# Mutating a minibinder against a Eubacterium signal peptidase

The target was an S26 family signal peptidase from Eubacterium, or possibly one domain of it. The binder was an 81-residue minibinder with three helices.

Target sequence: MEHCSMEDKKIEDIIKEKGFYVATVVGDSMMPMLHNKKDLVKIVPTDSILKENDIPLYKRPTGEYVLHRIIAVKRQYYIICGDNRTHKEKVPFDWIVGVLEEFERNGATYKTDNAEYLNYVDKMRKTFWKRKLKNIVIKIKRKIRGK

Starting binder sequence: QSLREFSVRELIDLLLDPFVARMKKEGYSERGYRDFAEQAYGVVKRLHPDVDRKDFYRMAREALRRFKKKYGISDEDEDGQ

The site lay across target strands carrying V22, T24, L40, K42 and E102 to E104, bordered by charged loops around target K9 and K38. Every structure and outcome described here was computed, and none was confirmed by experiment.

Each round applied several mutations to the working design, meaning the best one so far. Target residues are marked as such, and all others belong to the binder.

## The N-terminal loop and helix 2

Round 1 introduced L3F and F6V in the N-terminal loop. L3 had nestled among target V22, L40, K42, E102 and F103, while F6 lay against target F20. Under these mutations, predicted binding was far worse. The variant could not be placed reliably on the target. Crowding at position 3 or lost coverage at position 6 may have contributed.

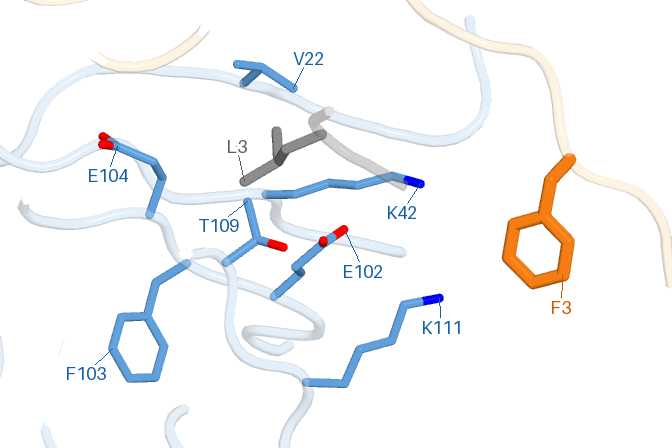
L3F laid onto the earlier pose, with the old side chain gray, the new one orange and target residues, including V22, K42 and F103, blue. These views use one predicted model apiece and draw its polar contacts as dashes; the text counts only contacts that most of the models share.

Round 2 combined Q39I and R46K in helix 2 with K70Q in helix 3. Q39 had hydrogen-bonded to target T24 and K37, R46 had paired with target E104, and K70 had sat near the like charge of target K9. The outcome was a binder predicted to be tighter, and it became the working design. I39 rested against target T24 and K37. K46 kept a hydrogen bond to the target K38 backbone and formed salt bridges with both target D39 and E104, while Q70 made no lasting contact. Better charge pairing, nonpolar packing and relief of repulsion could each have helped.

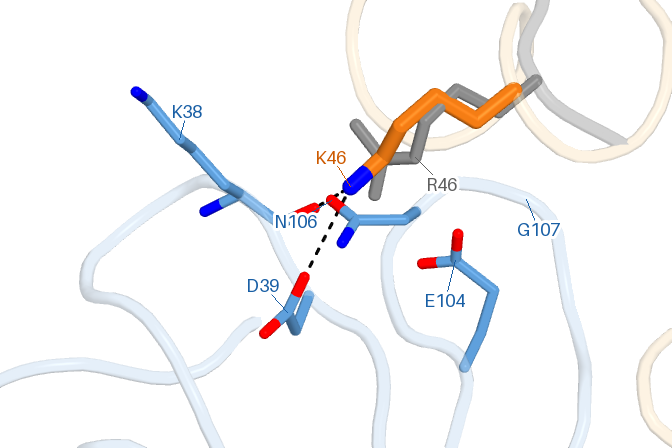
R46K beside target K38, D39 and E104.

Round 3 made K25R in helix 1, with A40Y and V43A in helix 2. K25 had paired with target D8, A40 had no steady partner, and V43 had touched target K38 and L40. The computed affinity exceeded that of the working design, so all three were carried forward. R25 hydrogen-bonded to the target K9 backbone, Y40 reached target T24, and A43 still met target L40. A larger side chain at 40 and a smaller one at 43 may have fitted the helix more closely to the strands.

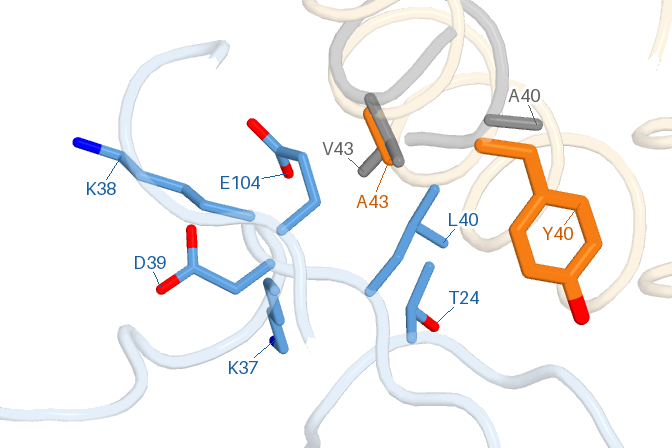
V43A and A40Y near target T24, K37, K38 and L40.

## Helix contacts with the charged loops

Round 4 tested L15I and K24Y in helix 1, with Y71K in helix 3. L15 had covered target V22, A23 and L40, K24 had touched target E7, and Y71 had lain against target M6 and K9, hydrogen-bonding to the latter. The substitutions greatly reduced predicted affinity. I15 only grazed target V22, as Y24 did target M6, and K71 brought positive charge near target K9. Poorer packing and repulsion were both plausible causes.

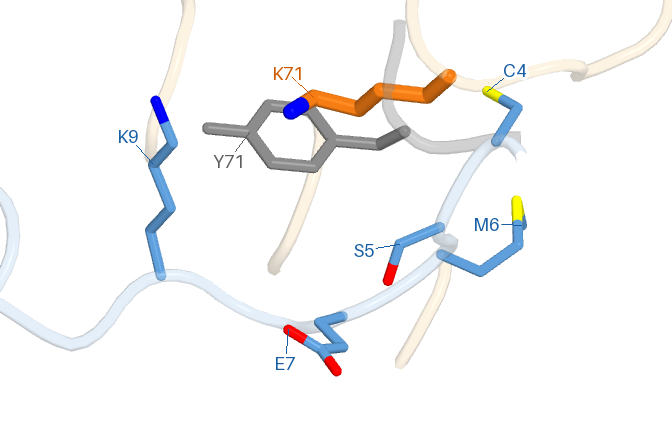
Y71K near target M6, E7 and K9.

Round 5 brought D17E in helix 1 together with R31Q and K46G in helix 2. D17 had formed a salt bridge with target K9, R31 had no stable contact, and K46 had linked target D39 and E104. Modelled engagement of the target fell relative to the working design. E17 paired with target K18, but G46 merely brushed target E104 and G107. Losing the lysine's salt bridges probably mattered, and glycine may also have loosened the helix.

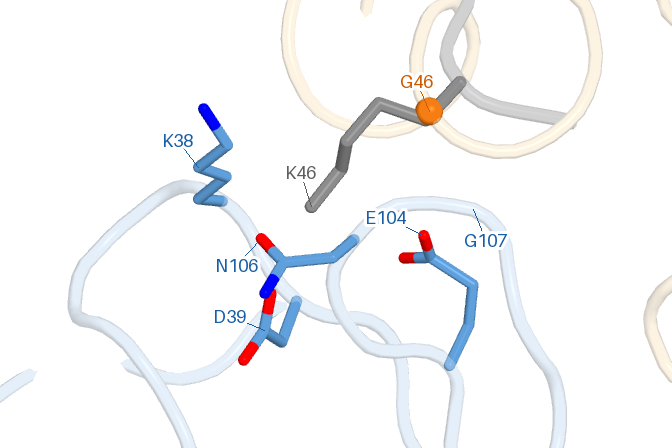
K46G with target K38, D39, E104 and G107.

Round 6 introduced D17Q, Y71K and G72R. D17 and Y71 had both engaged target K9, whereas G72, in the loop after helix 3, had no regular partner. With these mutations, binding was predicted to be far worse. Q17 leaned on target K18, neither K71 nor R72 held the target, and I39 lost its packing. Giving up both contacts with target K9 may have shifted the binder.

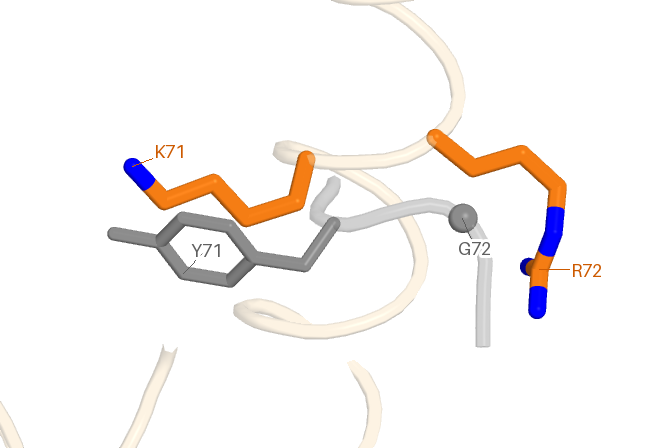
Y71K and G72R, with the old binder laid onto the new pose and no target residue close enough to draw.

## Packing on the strands and at their edges

Round 7 combined R4A, R9E and A43F. R4 had hydrogen-bonded to the target G107 backbone, R9 in helix 1 had no persistent contact, and A43 had sat on target L40. The result was a binder expected to be far looser than the working design. A4 scarcely reached target T109. F43 spread over target T24, K37, K38 and L40, but L15, P18 and I39 each lost packing. The ring may have propped the surfaces apart, gaining local contacts at the expense of others.

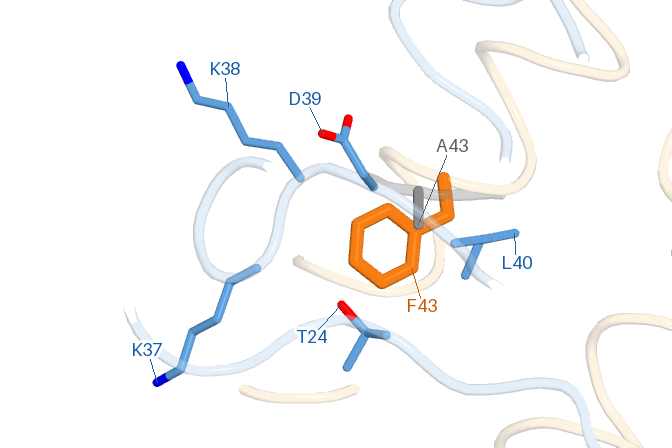
A43F among target T24, K37, K38 and L40.

Round 8 made S2K, L15V and A21Q. S2 had hydrogen-bonded to target E102, L15 had covered target V22, A23 and L40, and A21 had skimmed target K9. The predicted affinity trailed that of the working design by a wide margin. No dependable bound arrangement emerged, so contacts could not explain the loss. As in round 4, a beta-branched residue may have been a poor replacement for L15, though neither round isolated it.

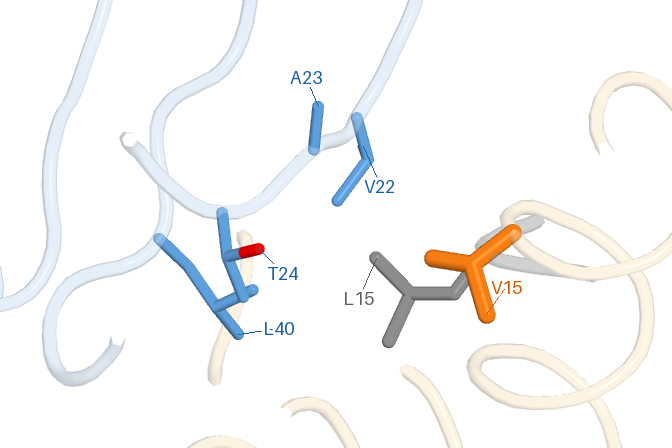
L15V facing target V22, A23, T24 and L40.

Round 9 paired D17E with K45R. D17 had formed its salt bridge to target K9, and K45 in helix 2 had no steady partner. The substitutions were about neutral for predicted affinity and were not kept. The longer E17 reached both target K9 and K18, while R45 remained unengaged. An extra salt bridge may have been worth little where water competed for the charges.

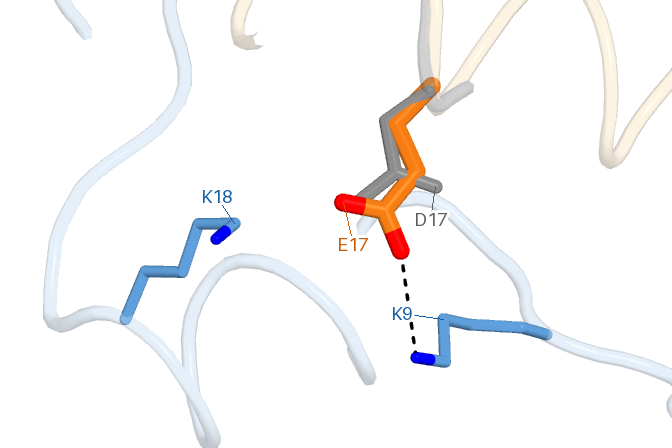
D17E with target K9 and K18.

Round 10 tested Q1M, L47K and G72R. The Q1 backbone had hydrogen-bonded to target K42, L47 in helix 2 had rested on target E104, and G72 had no lasting contact. Computed engagement dropped sharply, and the binder's position became uncertain. Although lysine might seem suited to a neighbouring glutamate, position 47 may have needed nonpolar packing more than charge. The other mutations could also have been responsible.

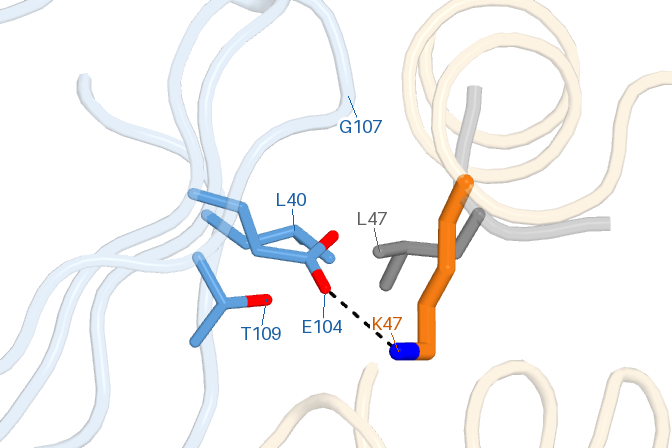
L47K near target L40, E104, G107 and T109.

## Helix 2 and the loop around target K38

Round 11 introduced I39N and K46N. I39 had lain against target T24 and K37, and K46 had bonded to target K38, D39 and E104. Under this pair, modelled binding was worse. N39 touched only target K37, and N46 touched target E104 without the earlier hydrogen bond or salt bridges. Short, neutral asparagine apparently supplied neither the nonpolar surface of isoleucine nor the reach and charge of lysine.

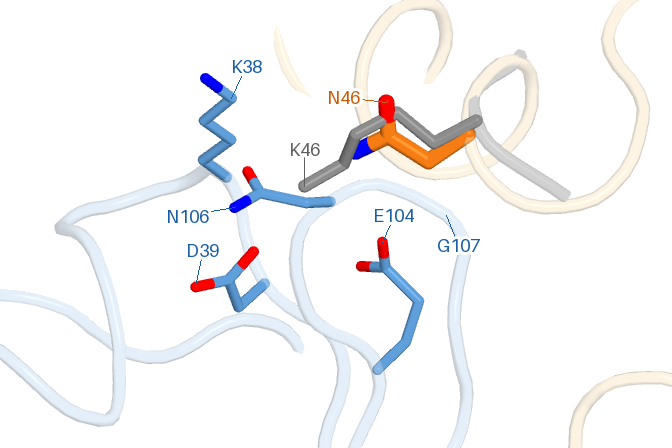
K46N beside target K38, D39 and E104.

Round 12 combined S2A, K24I and I39W. S2 had hydrogen-bonded to target E102, K24 had met target E7, and I39 had contacted target T24 and K37. The prediction was for a much looser binder, with no trustworthy placement on the target. Tryptophan may have been too bulky at position 39, and alanine lacked the serine hydroxyl, but the cause remained unresolved.

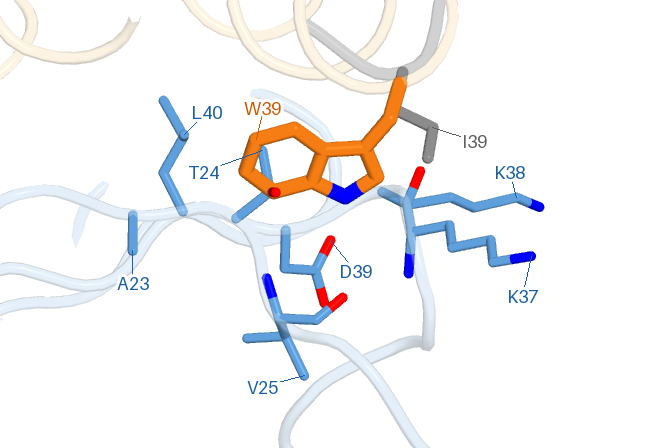
I39W laid onto the earlier pose, near target T24, K37, K38 and L40.

Round 13 made E5D, D17E and K46G. E5 in the N-terminal loop had no stable partner, D17 had paired with target K9, and K46 with target D39 and E104. The expected affinity fell short of that of the working design. E17 kept the salt bridge to target K9, though Y71 lost its hydrogen bond there, and G46 made only glancing contacts. Since D17E had been tolerated in round 9, K46G was the likeliest cause both here and in round 5.

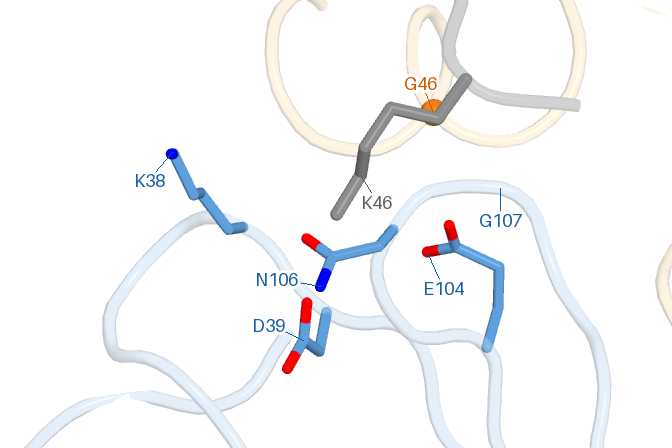
K46G near target D39, E104, N106 and G107.

## The nonpolar patch and its rim

Round 14 tested L3P, L14Q and L47K. L3 had sat among target V22, L40 and F103, with a backbone hydrogen bond to target E102. L14 in helix 1 had covered target F20 and V22, and L47 had touched target E104. The substitutions severely reduced computed affinity, leaving no well-defined complex. Removing three leucines probably stripped away much of the nonpolar interface, and proline, which has no backbone NH, may have disturbed the pairing with target E102.

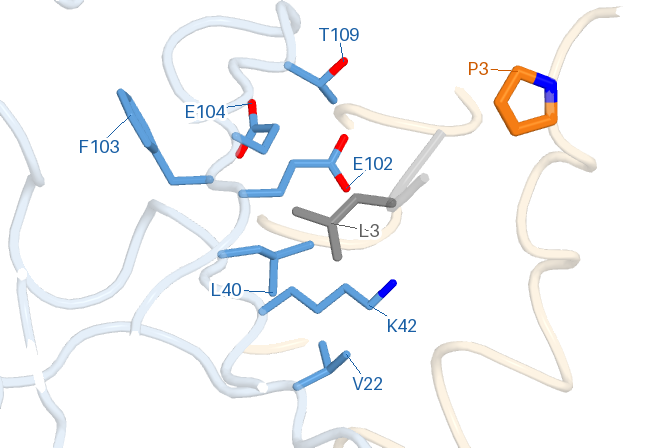
L3P laid onto the earlier pose, among target V22, L40, E102 and F103.

Round 15 restored three starting residues through I39Q, A43V and K46R. I39 had touched target T24 and K37, A43 target L40, and K46 target K38, D39 and E104. Predicted engagement was reduced relative to the working design. Q39 regained its hydrogen bonds and V43 stayed on target L40, while R46 formed a salt bridge with target E104 but not D39. This supported I39, A43 and K46 as a group, and suggested that fit and charge placement outweighed added hydrogen bonds.

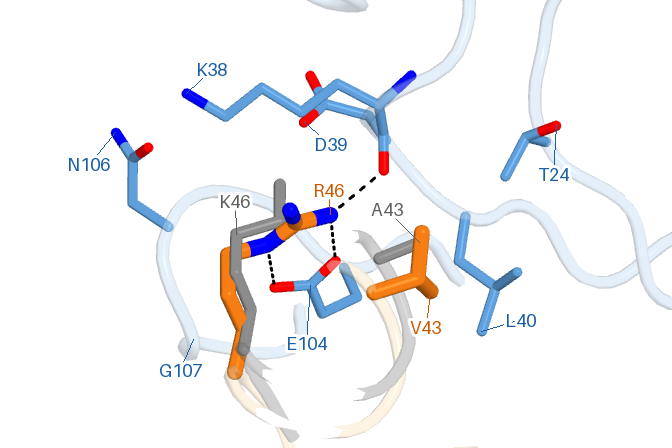
K46R and A43V with target K38, D39, L40 and E104.

Round 16 paired D17E with F36N. D17 had formed a salt bridge with target K9, and F36 in helix 2 had no consistent target contact. Under these mutations, predicted binding was better, and the variant became the working design. E17 bridged target K9 and K18, while N36 made no steady contact. The same bridges had appeared in round 9 without a gain, so contacts alone did not explain the result. F36N may have acted indirectly through the binder's fold, alone or together with E17.

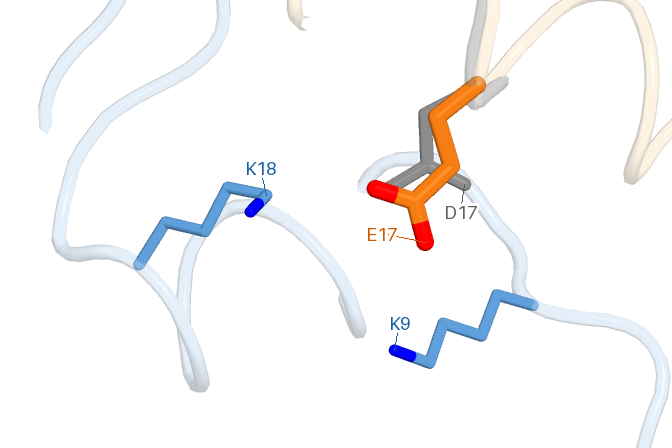
D17E beside target K9 and K18.

Round 17 introduced F6Y, I39E and A43R. F6 had rested on target F20, I39 on target T24 and K37, and A43 on target L40. The outcome was a binder computed to be far looser, and its location on the target was unclear. Placing charges at two packing positions was a plausible cause, particularly with a long arginine in the space of an alanine.

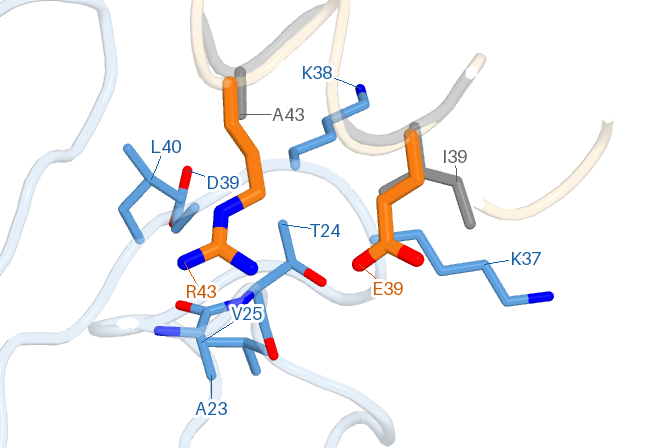
A43R and I39E laid onto the earlier pose, near target T24, K37, D39 and L40.

Round 18 combined L3F, R4E and G72I. L3 had occupied the patch around target V22, L40 and F103, R4 had bonded to the target G107 backbone, and G72 had no regular partner. The modelled affinity trailed that of the working design. F3 kept the leucine's contacts and added target V41, E104 and T109, E4 hydrogen-bonded to target T109, and I72 stayed unengaged. The contacts gave no clear explanation, although the ring may have fitted awkwardly, or E4 may have been disfavored near the acidic target strand.

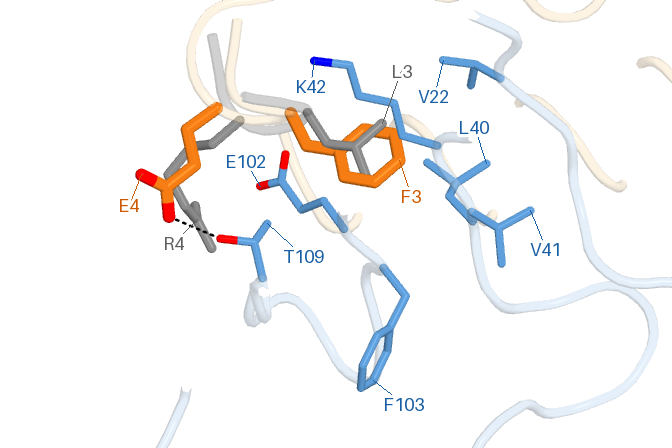
L3F and R4E with target V22, L40, E102, F103 and T109.

Round 19 made R22W and Y40L. R22 in helix 1 had no lasting contact, and Y40 had lain against target T24. The substitutions greatly reduced predicted affinity. W22 found no stable partner, and the binder's new L40 hardly reached target T24. Losing the tyrosine's reach was a likely reason, though an indirect effect of W22 could not be excluded.

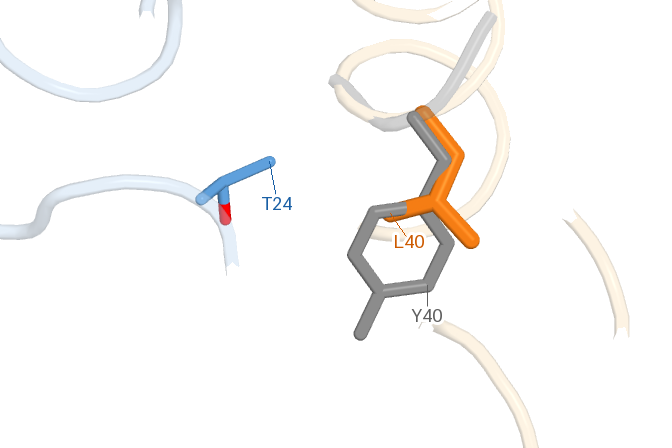
Y40L beside target T24.

## The whole interface

The best design was that of round 16, carrying D17E, K25R, F36N, Q39I, A40Y, V43A, R46K and K70Q. It was predicted to bind far better than the starting design, and its interface was modelled with confidence.

Final binder sequence: QSLREFSVRELIDLLLEPFVARMKREGYSERGYRDNAEIYYGAVKKLHPDVDRKDFYRMAREALRRFKKQYGISDEDEDGQ

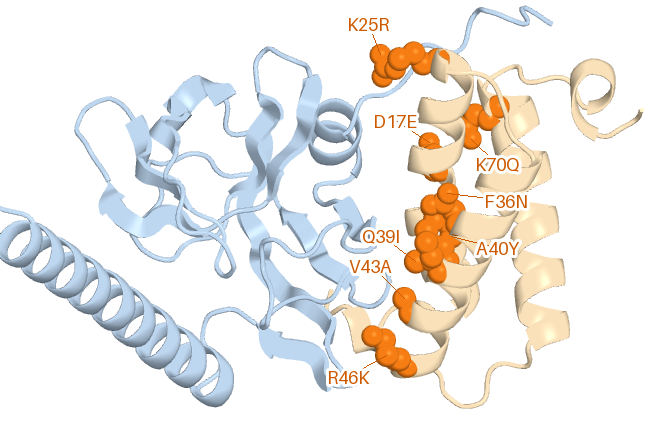
The final complex, with the target pale blue, the binder pale orange and side chains that differ from the start shown as orange spheres.

The predictions favored a nonpolar centre, with L3, F6, L14 and L15 covering the patch formed by target F20, V22 and L40, and the N-terminal backbone hydrogen-bonding to target K42 and E102. Along helix 2, they favored a medium nonpolar side chain at 39 and tyrosine at 40 against target T24, a small residue at 43 over target L40, and leucine at 47.

At the rim, the preferred design matched charges: lysine at 46 for target D39 and E104, an acid at 17 for target K9 and K18, and a base at 25 for target D8. Near target K9 it had a neutral residue at 70 and tyrosine at 71. It also carried asparagine at 36, for no reason evident from the contacts.

The predictions disfavored variants that replaced the interface leucines, put bulk at 39 or 43, shortened Y40, removed the charge at 46 or placed lysine at 71. Because mutations always came in groups, each preference at a single position remained an inference.